The starting design was a 121-residue nanobody (VHH) that lay across strands and loops of its target, an AraC family ligand binding domain-containing protein from Lentilactobacillus kisonensis. All structures and binding effects here were computed, not measured.

Target sequence: MEDHYISISCLPLPTFIQGGYAIFEPGENHPNRNDLQYFLLIFIVKGQLFISEDGENYTINANEMFILLPRHHHYSWKPTETQTEYYWVHFSITGKWVQAKEPVKVGSEIDIPTLHYFTPTVTMYLKKETVLYQ

Starting nanobody, numbered sequentially rather than by an antibody scheme: QVQLQESGGGLVQPGGSLRLSCAASGRIRSDDNASWFRQAPGKEREFVAVAFGNGGGTFYADSVQGRFTVSRDDAKNTVYLQMNSLKPEDTAVYYCAIMRWLPGDDFERYWGQGTQVTVSS

Here is the predicted structure of the unmutated complex.
Amino acid sequence: MEDHYISISCLPLPTFIQGGYAIFEPGENHPNRNDLQYFLLIFIVKGQLFISEDGENYTINANEMFILLPRHHHYSWKPTETQTEYYWVHFSITGKWVQAKEPVKVGSEIDIPTLHYFTPTVTMYLKKETVLYQ
Amino acid sequence: QVQLQESGGGLVQPGGSLRLSCAASGRIRSDDNASWFRQAPGKEREFVAVAFGNGGGTFYADSVQGRFTVSRDDAKNTVYLQMNSLKPEDTAVYYCAIMRWLPGDDFERYWGQGTQVTVSS
């Protein structure tokens, strides 16, 4: 898989919808959906997930974070092979965002000095898949 | 809540067959996953087979592939496991399980009481 970025306008900020922790036994799978209106962030603690998005297959390993797009088709292209534990988060982006091979500025650069704005850009850059190093 | 009760276990000779049934107290939803697990004495519970919801097909542990068949009868709220060509290694308590999706990516899992299968001469 080529590295991809999800570039997100910080105005308005992303909105948390729901989160949880899942423990899958071997032979279990992630839901098959094509109409989820939220982004889905997955962080694998143990085991693996085998997720397809729009026909592209991904293997998401322990210590990896992965982001699925709203309203795209995702499903498990095979079930888990070992006990698999992961966190998941649904979040909403009402501002501009784009997925591309490279980071893309999508936020507005409004400098308001009297407000002491601590974020000089309004674009947040997330990798589609991130390996978390200790 | 779903209560599950397995039946059909027993003593069988190697090479024989058994059919396990799992009756649910409530309706099994079309999007539920229905699965079988087993546990031999002194060992951890292990996956056997699953029938995925919404026509997602079936999946089997390598140790039973080609010998066991999982199925469901929604009209009878029952899950089945057909076990053919049984081996002594298949001796275990067999458990039925239902995985039910909740809002978000949450789910609940329900376990049956178990039924003993013994494969011995």

CDR3 supplied most of the interface. Its D105 formed a salt bridge with target R33, hydrogen-bonded to H30 and H90, and rested against L40 and W88. Binder M99 and F107 shared target F24, W101 covered target H30 and P31, and R109 held target E28 and the I23 backbone. In CDR1, N33 hydrogen-bonded to target N29, while framework and CDR2 phenylalanines lay along the target's E25 to N29 stretch and P79.

The F59K+G104S+D105N variant's predicted engagement with the target faded sharply. It could not be placed reliably, so there were no new contacts to read. I suspect the loss of the charge facing target R33, but the design also replaced a ring on target P79 and a glycine whose backbone bonded to R33.

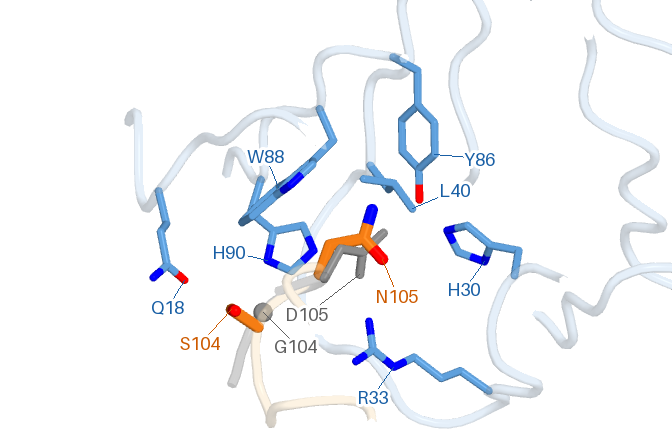
Binder edits D105N and G104S near target H30, R33 and H90, with old side chains gray, new ones orange and target residues blue. Only one of the repeated predictions is pictured each time, with dashes for its possible hydrogen bonds; some don't hold up in repeat predictions, and the text doesn't count them.

Predicted binding after N33Y was worse than that of the baseline, still the starting design. The tyrosine kept the hydrogen bond to target N29 and added packing there, but binder D105 lost its bond to target H90. A bulky ring in CDR1 may have nudged the seating of CDR3.

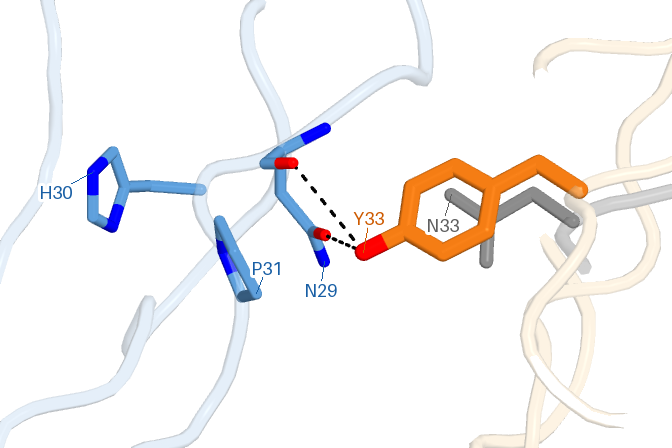
Binder edit N33Y beside target N29, H30 and P31.

Swapped into the baseline, M99F+D105M+F107W severely impaired modelled binding, and no dependable arrangement of the complex emerged. Methionine could not reproduce the aspartate's salt bridge to target R33, and both binder residues over target F24 had grown. Lost charge, crowding or both could have been responsible.

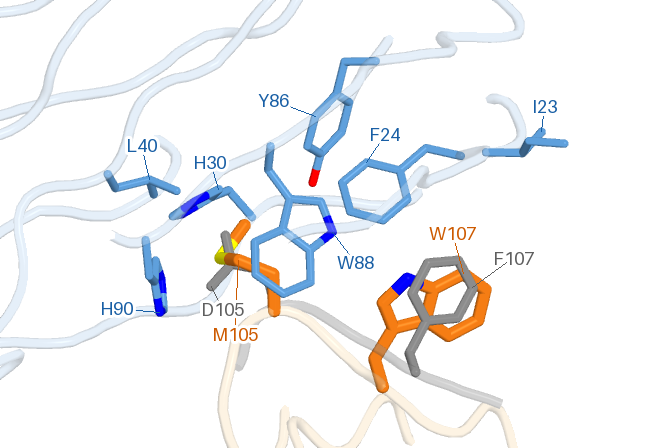
Binder edits D105M and F107W with target F24, H30, W88 and H90.

My read on G104Q was probably no real difference in predicted affinity. The glutamine preserved this CDR3 position's backbone bond to target R33, reached Q18, Y38 and W88, and hydrogen-bonded to H90. Those additions may have been offset by the cost of ordering a flexible polar side chain. Glycine stayed.

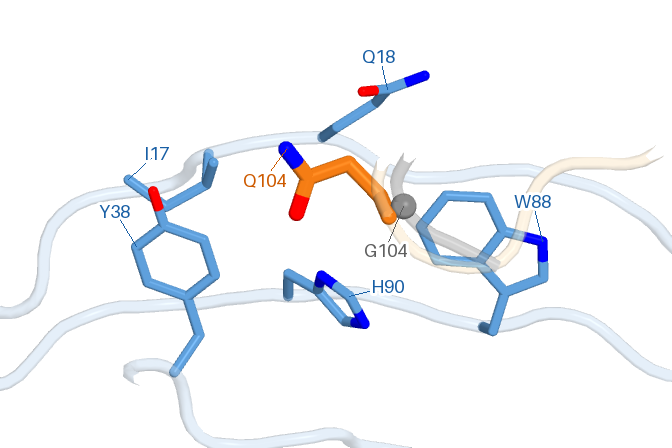
Binder edit G104Q among target Q18, Y38, W88 and H90.

Consider N33T, which improved computed binding and became the baseline. Threonine kept the hydrogen bond to target N29 and also packed against it. The framework contacts shifted, and the backbone of binder G53 gained a bond to target N32. Since tyrosine had made the same kinds of contact with N29, threonine's compactness was plausibly what mattered.

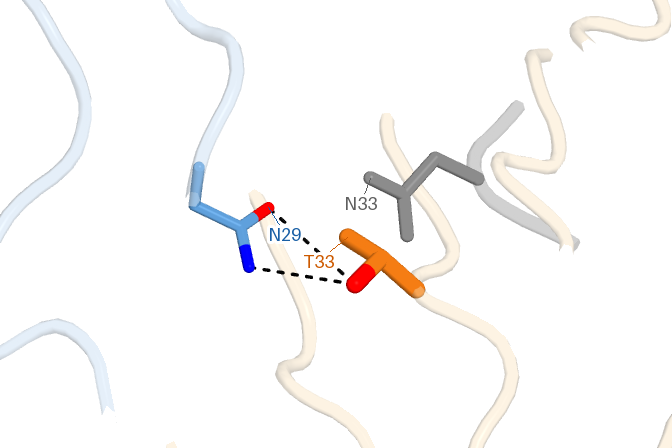
Binder edit N33T next to target N29.

As a result of G57R, predicted affinity was neither clearly gained nor lost, and the edit was not kept. This CDR2 glycine had no stable contact, and arginine only grazed target W77. Other contacts were traded without net benefit, as might happen at the rim of an interface.

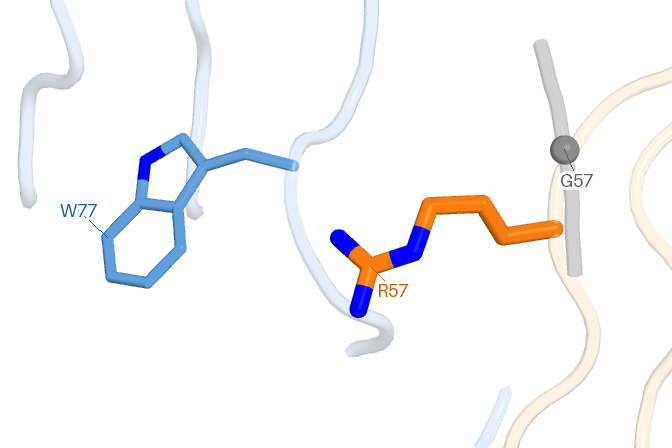
Binder edit G57R near target W77.

The F52Y variant's modelled engagement weakened. In CDR2, phenylalanine had rested on target N29 and K78. Tyrosine stayed on N29 but left K78 and bonded to the target's G27 backbone. Meanwhile binder T33 lost its hydrogen bond to N29, and binder G53 and N54 lost theirs to target N32. Accommodating the hydroxyl apparently cost more than it returned.

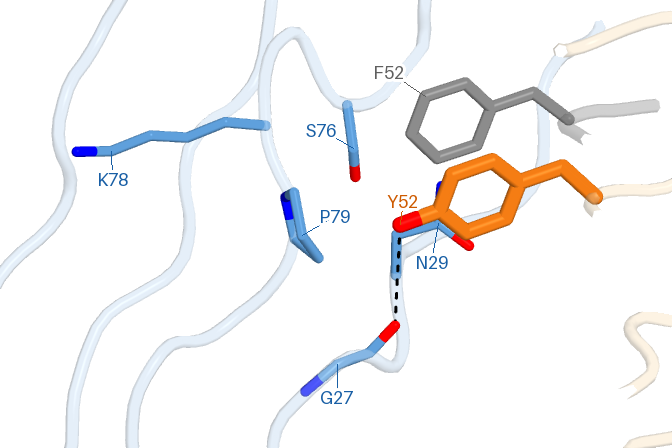
Binder edit F52Y with target G27, N29 and K78.

Computed binding after D105E was better than the baseline's, and the edit was carried forward. Glutamate retained the salt bridge to target R33, the bond to H30 and the packing against L40 and W88. It also bonded to and leaned on target H90, which the aspartate in this baseline did not. The extra methylene seemingly gave the carboxylate a more suitable reach, although binder G104 gave up its backbone bond to R33.

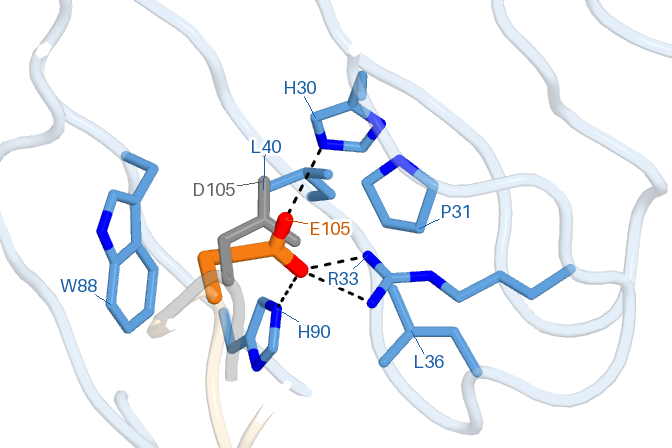
Binder edit D105E among target H30, R33, L40, W88 and H90.

Introduced together, F52H+W101I+P103S boosted predicted binding and gave a new baseline. H52 stayed on target N29, exchanged K78 for Y75 and bonded to the S76 backbone. I101 kept only target P31 from the tryptophan's broader footprint, and S103 bonded to target Q18 where proline had made no lasting contact. Binder E105 also picked up a bond to target Y86, while T33 loosened from target N29. The new polar contacts may have outweighed the lost packing, but no single edit could be credited.

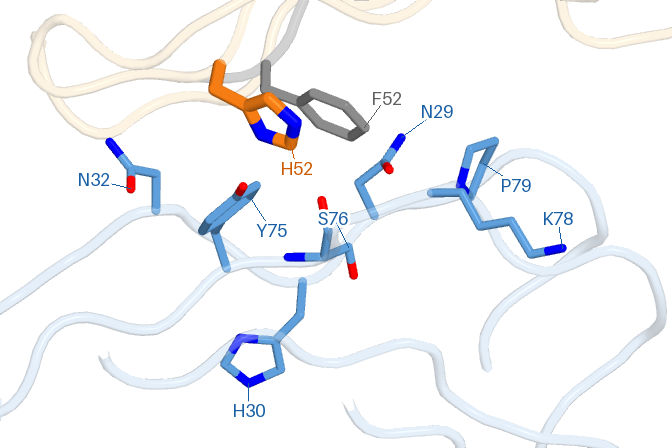
Binder edit F52H with target N29, Y75, S76 and K78.

I read G56L+S103R+E105G as a large loss in predicted affinity. Leucine in CDR2 gained packing against target N32, H73 and Y75, but arginine lost the serine's bond to target Q18. Glycine at 105 surrendered the whole network with target H30, R33 and Y86. That seemed the likeliest cause, though it was not tested alone.

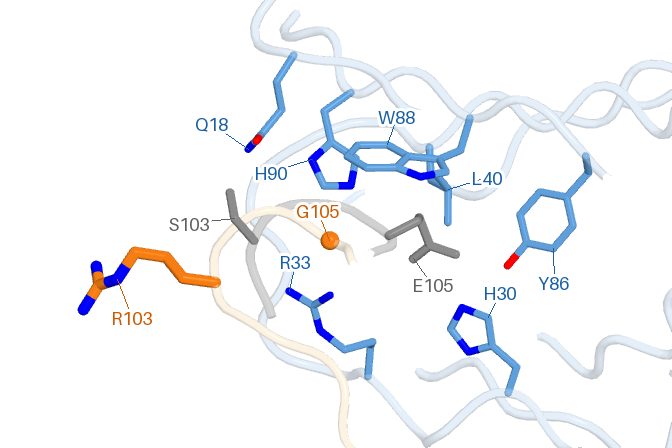
Binder edits E105G and S103R near target Q18, H30, R33 and Y86.

Take R109K, which worsened modelled binding. Lysine preserved the salt bridge and packing with target E28 but dropped the hydrogen bond to the I23 backbone. Charge alone was apparently not enough at this CDR3 position, where arginine's broad guanidinium group could serve both partners at once.

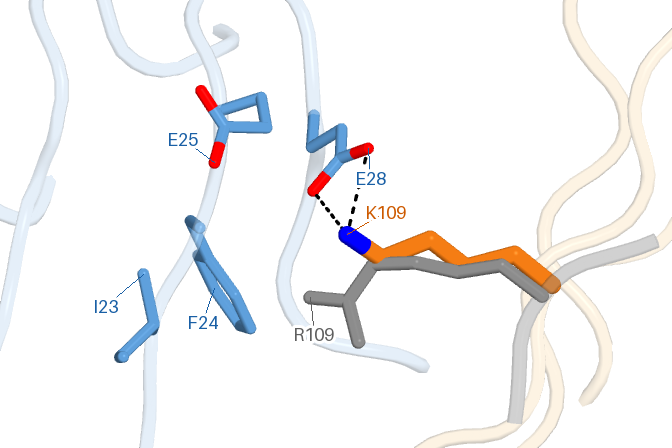
Binder edit R109K beside target I23 and E28.

With G104E, predicted affinity was reduced. Glutamate lay against target W88 and H90, and the backbone bond at this position moved from target Q18 to R33. Binder S103 lost its bond to Q18 as well. Releasing Q18, or placing another negative charge beside binder E105, may have outweighed the added packing.

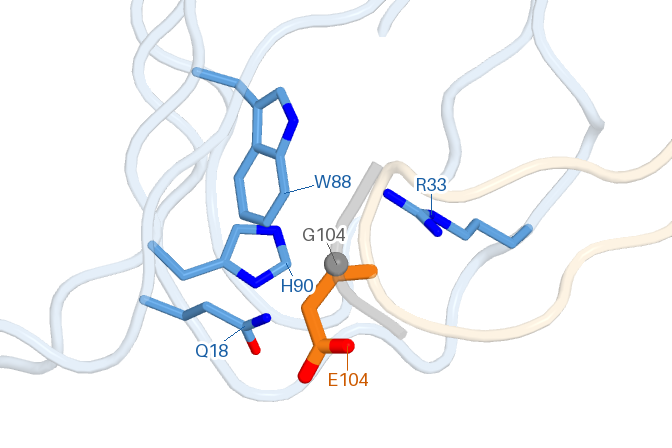
Binder edit G104E with target Q18, R33, W88 and H90.

The E105V+F107Y+R109Y variant's computed engagement fell steeply, and the nanobody sat differently on the target. Valine made no persistent contact, Y107 moved from target F24 and P31 to V98, and Y109 left target I23 and E28 for the target's K101 and E102. Removing the charged partners of target R33 and E28 together probably undid the original seating.

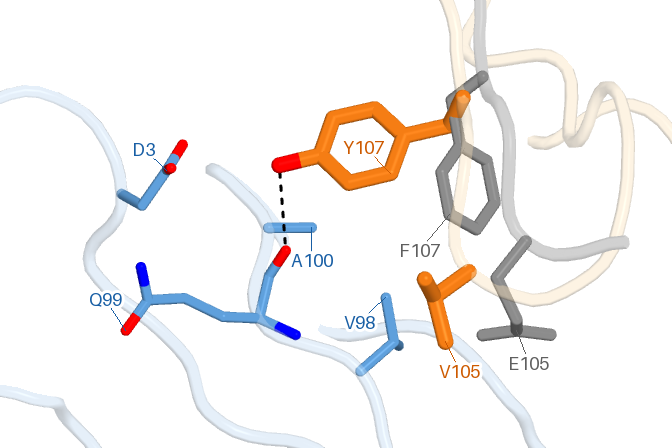
Binder edits E105V and F107Y near target V98, Q99 and A100, with the old binder laid onto the new pose.

Binding after G55H+G104S+F107L was predicted to be far worse than the baseline's. No trustworthy placement was found, so contacts could not explain the result. Leucine removed the aromatic ring from target F24 and P31, and the replaced glycines, near target N32 and Q18, may have allowed loop shapes that other residues disfavor.

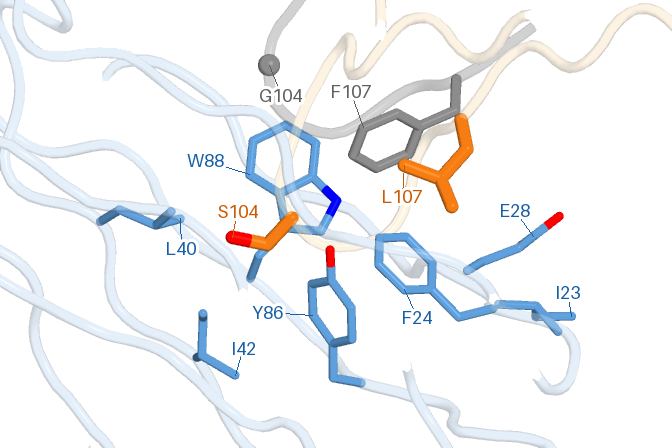
Binder edits G104S and F107L near target F24, Y86 and W88, with the variant laid onto the earlier design's pose.

Placed in the baseline, G53H+M99Y+F107I greatly impaired predicted binding. H53 kept the backbone bond to target N32 and added packing, although binder N54 lost its bond there. Y99 held target E28 but left F24, and I107 held target F24 but left P31. Poorer coverage of that hydrophobic patch was a reasonable explanation, though the CDR2 edit could have contributed.

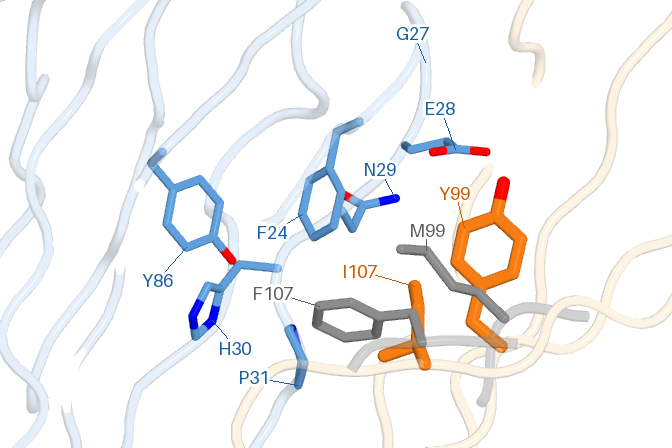
Binder edits F107I and M99Y around target F24, E28 and P31.

My reading of T33F+G104I+D106Q was a large drop in computed affinity. F33 pressed on target N29, while binder H52 lost its contacts with target Y75 and S76. I104 met target W88 and H90 and switched its backbone bond from Q18 to R33, much as glutamate had. Binder position 106 remained peripheral. The ring at 33 and the shift at 104 each echoed an earlier setback, but their effects could not be separated.

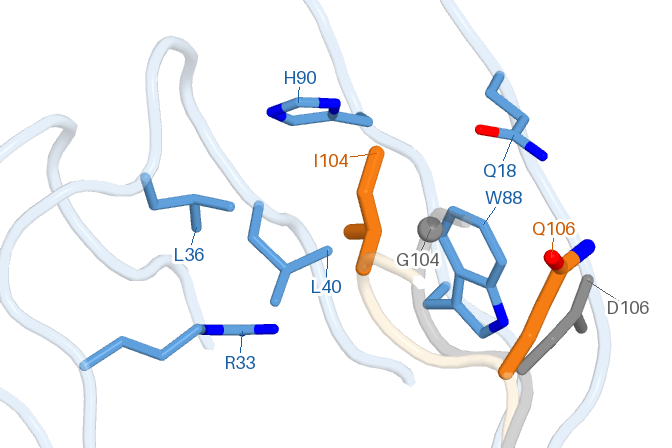
Binder edits G104I and D106Q with target Q18, R33, W88 and H90.

Consider F107Y, which on its own left predicted binding about the same and was not adopted. Tyrosine covered target F24 and P31 just as phenylalanine had. That tolerance suggested that the damage in E105V+F107Y+R109Y came mainly from the other edits.

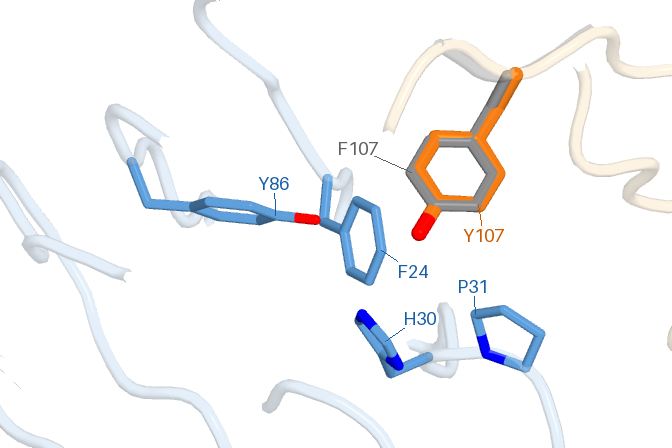
Binder edit F107Y against target F24 and P31.

The best design carried N33T+F52H+W101I+P103S+D105E. It was predicted to bind far better than the start, with a confidently modelled interface.

Final sequence: QVQLQESGGGLVQPGGSLRLSCAASGRIRSDDTASWFRQAPGKEREFVAVAHGNGGGTFYADSVQGRFTVSRDDAKNTVYLQMNSLKPEDTAVYYCAIMRILSGEDFERYWGQGTQVTVSS

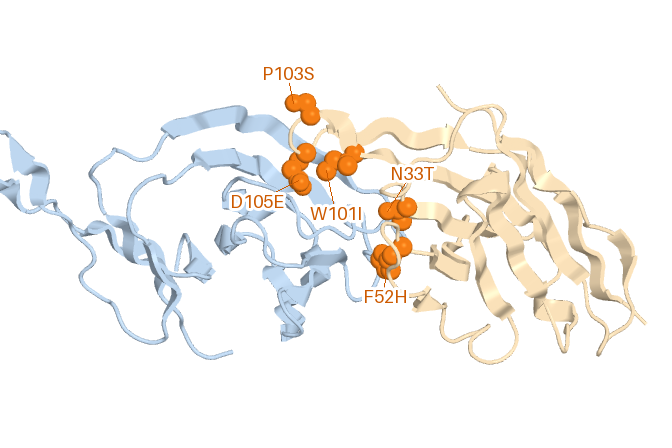
The whole final complex, with the target pale blue, the binder pale orange and the side chains that differ from the start as orange spheres.

The predictions favored a binder anchored by CDR3. Position 105 did best as glutamate, pairing with target R33 and bonding to H30 and Y86, and every design that removed the acid fared far worse, though always alongside other edits. Position 109 preferred arginine, spanning target E28 and the I23 backbone. The target's F24 and P31 patch was well served by methionine at binder 99 and phenylalanine or tyrosine at 107. A compact threonine helped at 33, and histidine at 52, isoleucine at 101 and serine at 103 succeeded as a set, with binder G53 and N54 holding target N32.

The predictions argued against tyrosine at binder 33 or 52, lysine at 109 and glutamate at 104, where nothing tried improved on glycine. Added contacts were no guarantee of better predicted binding, particularly when they came at the expense of existing hydrogen bonds to target Q18 or N32.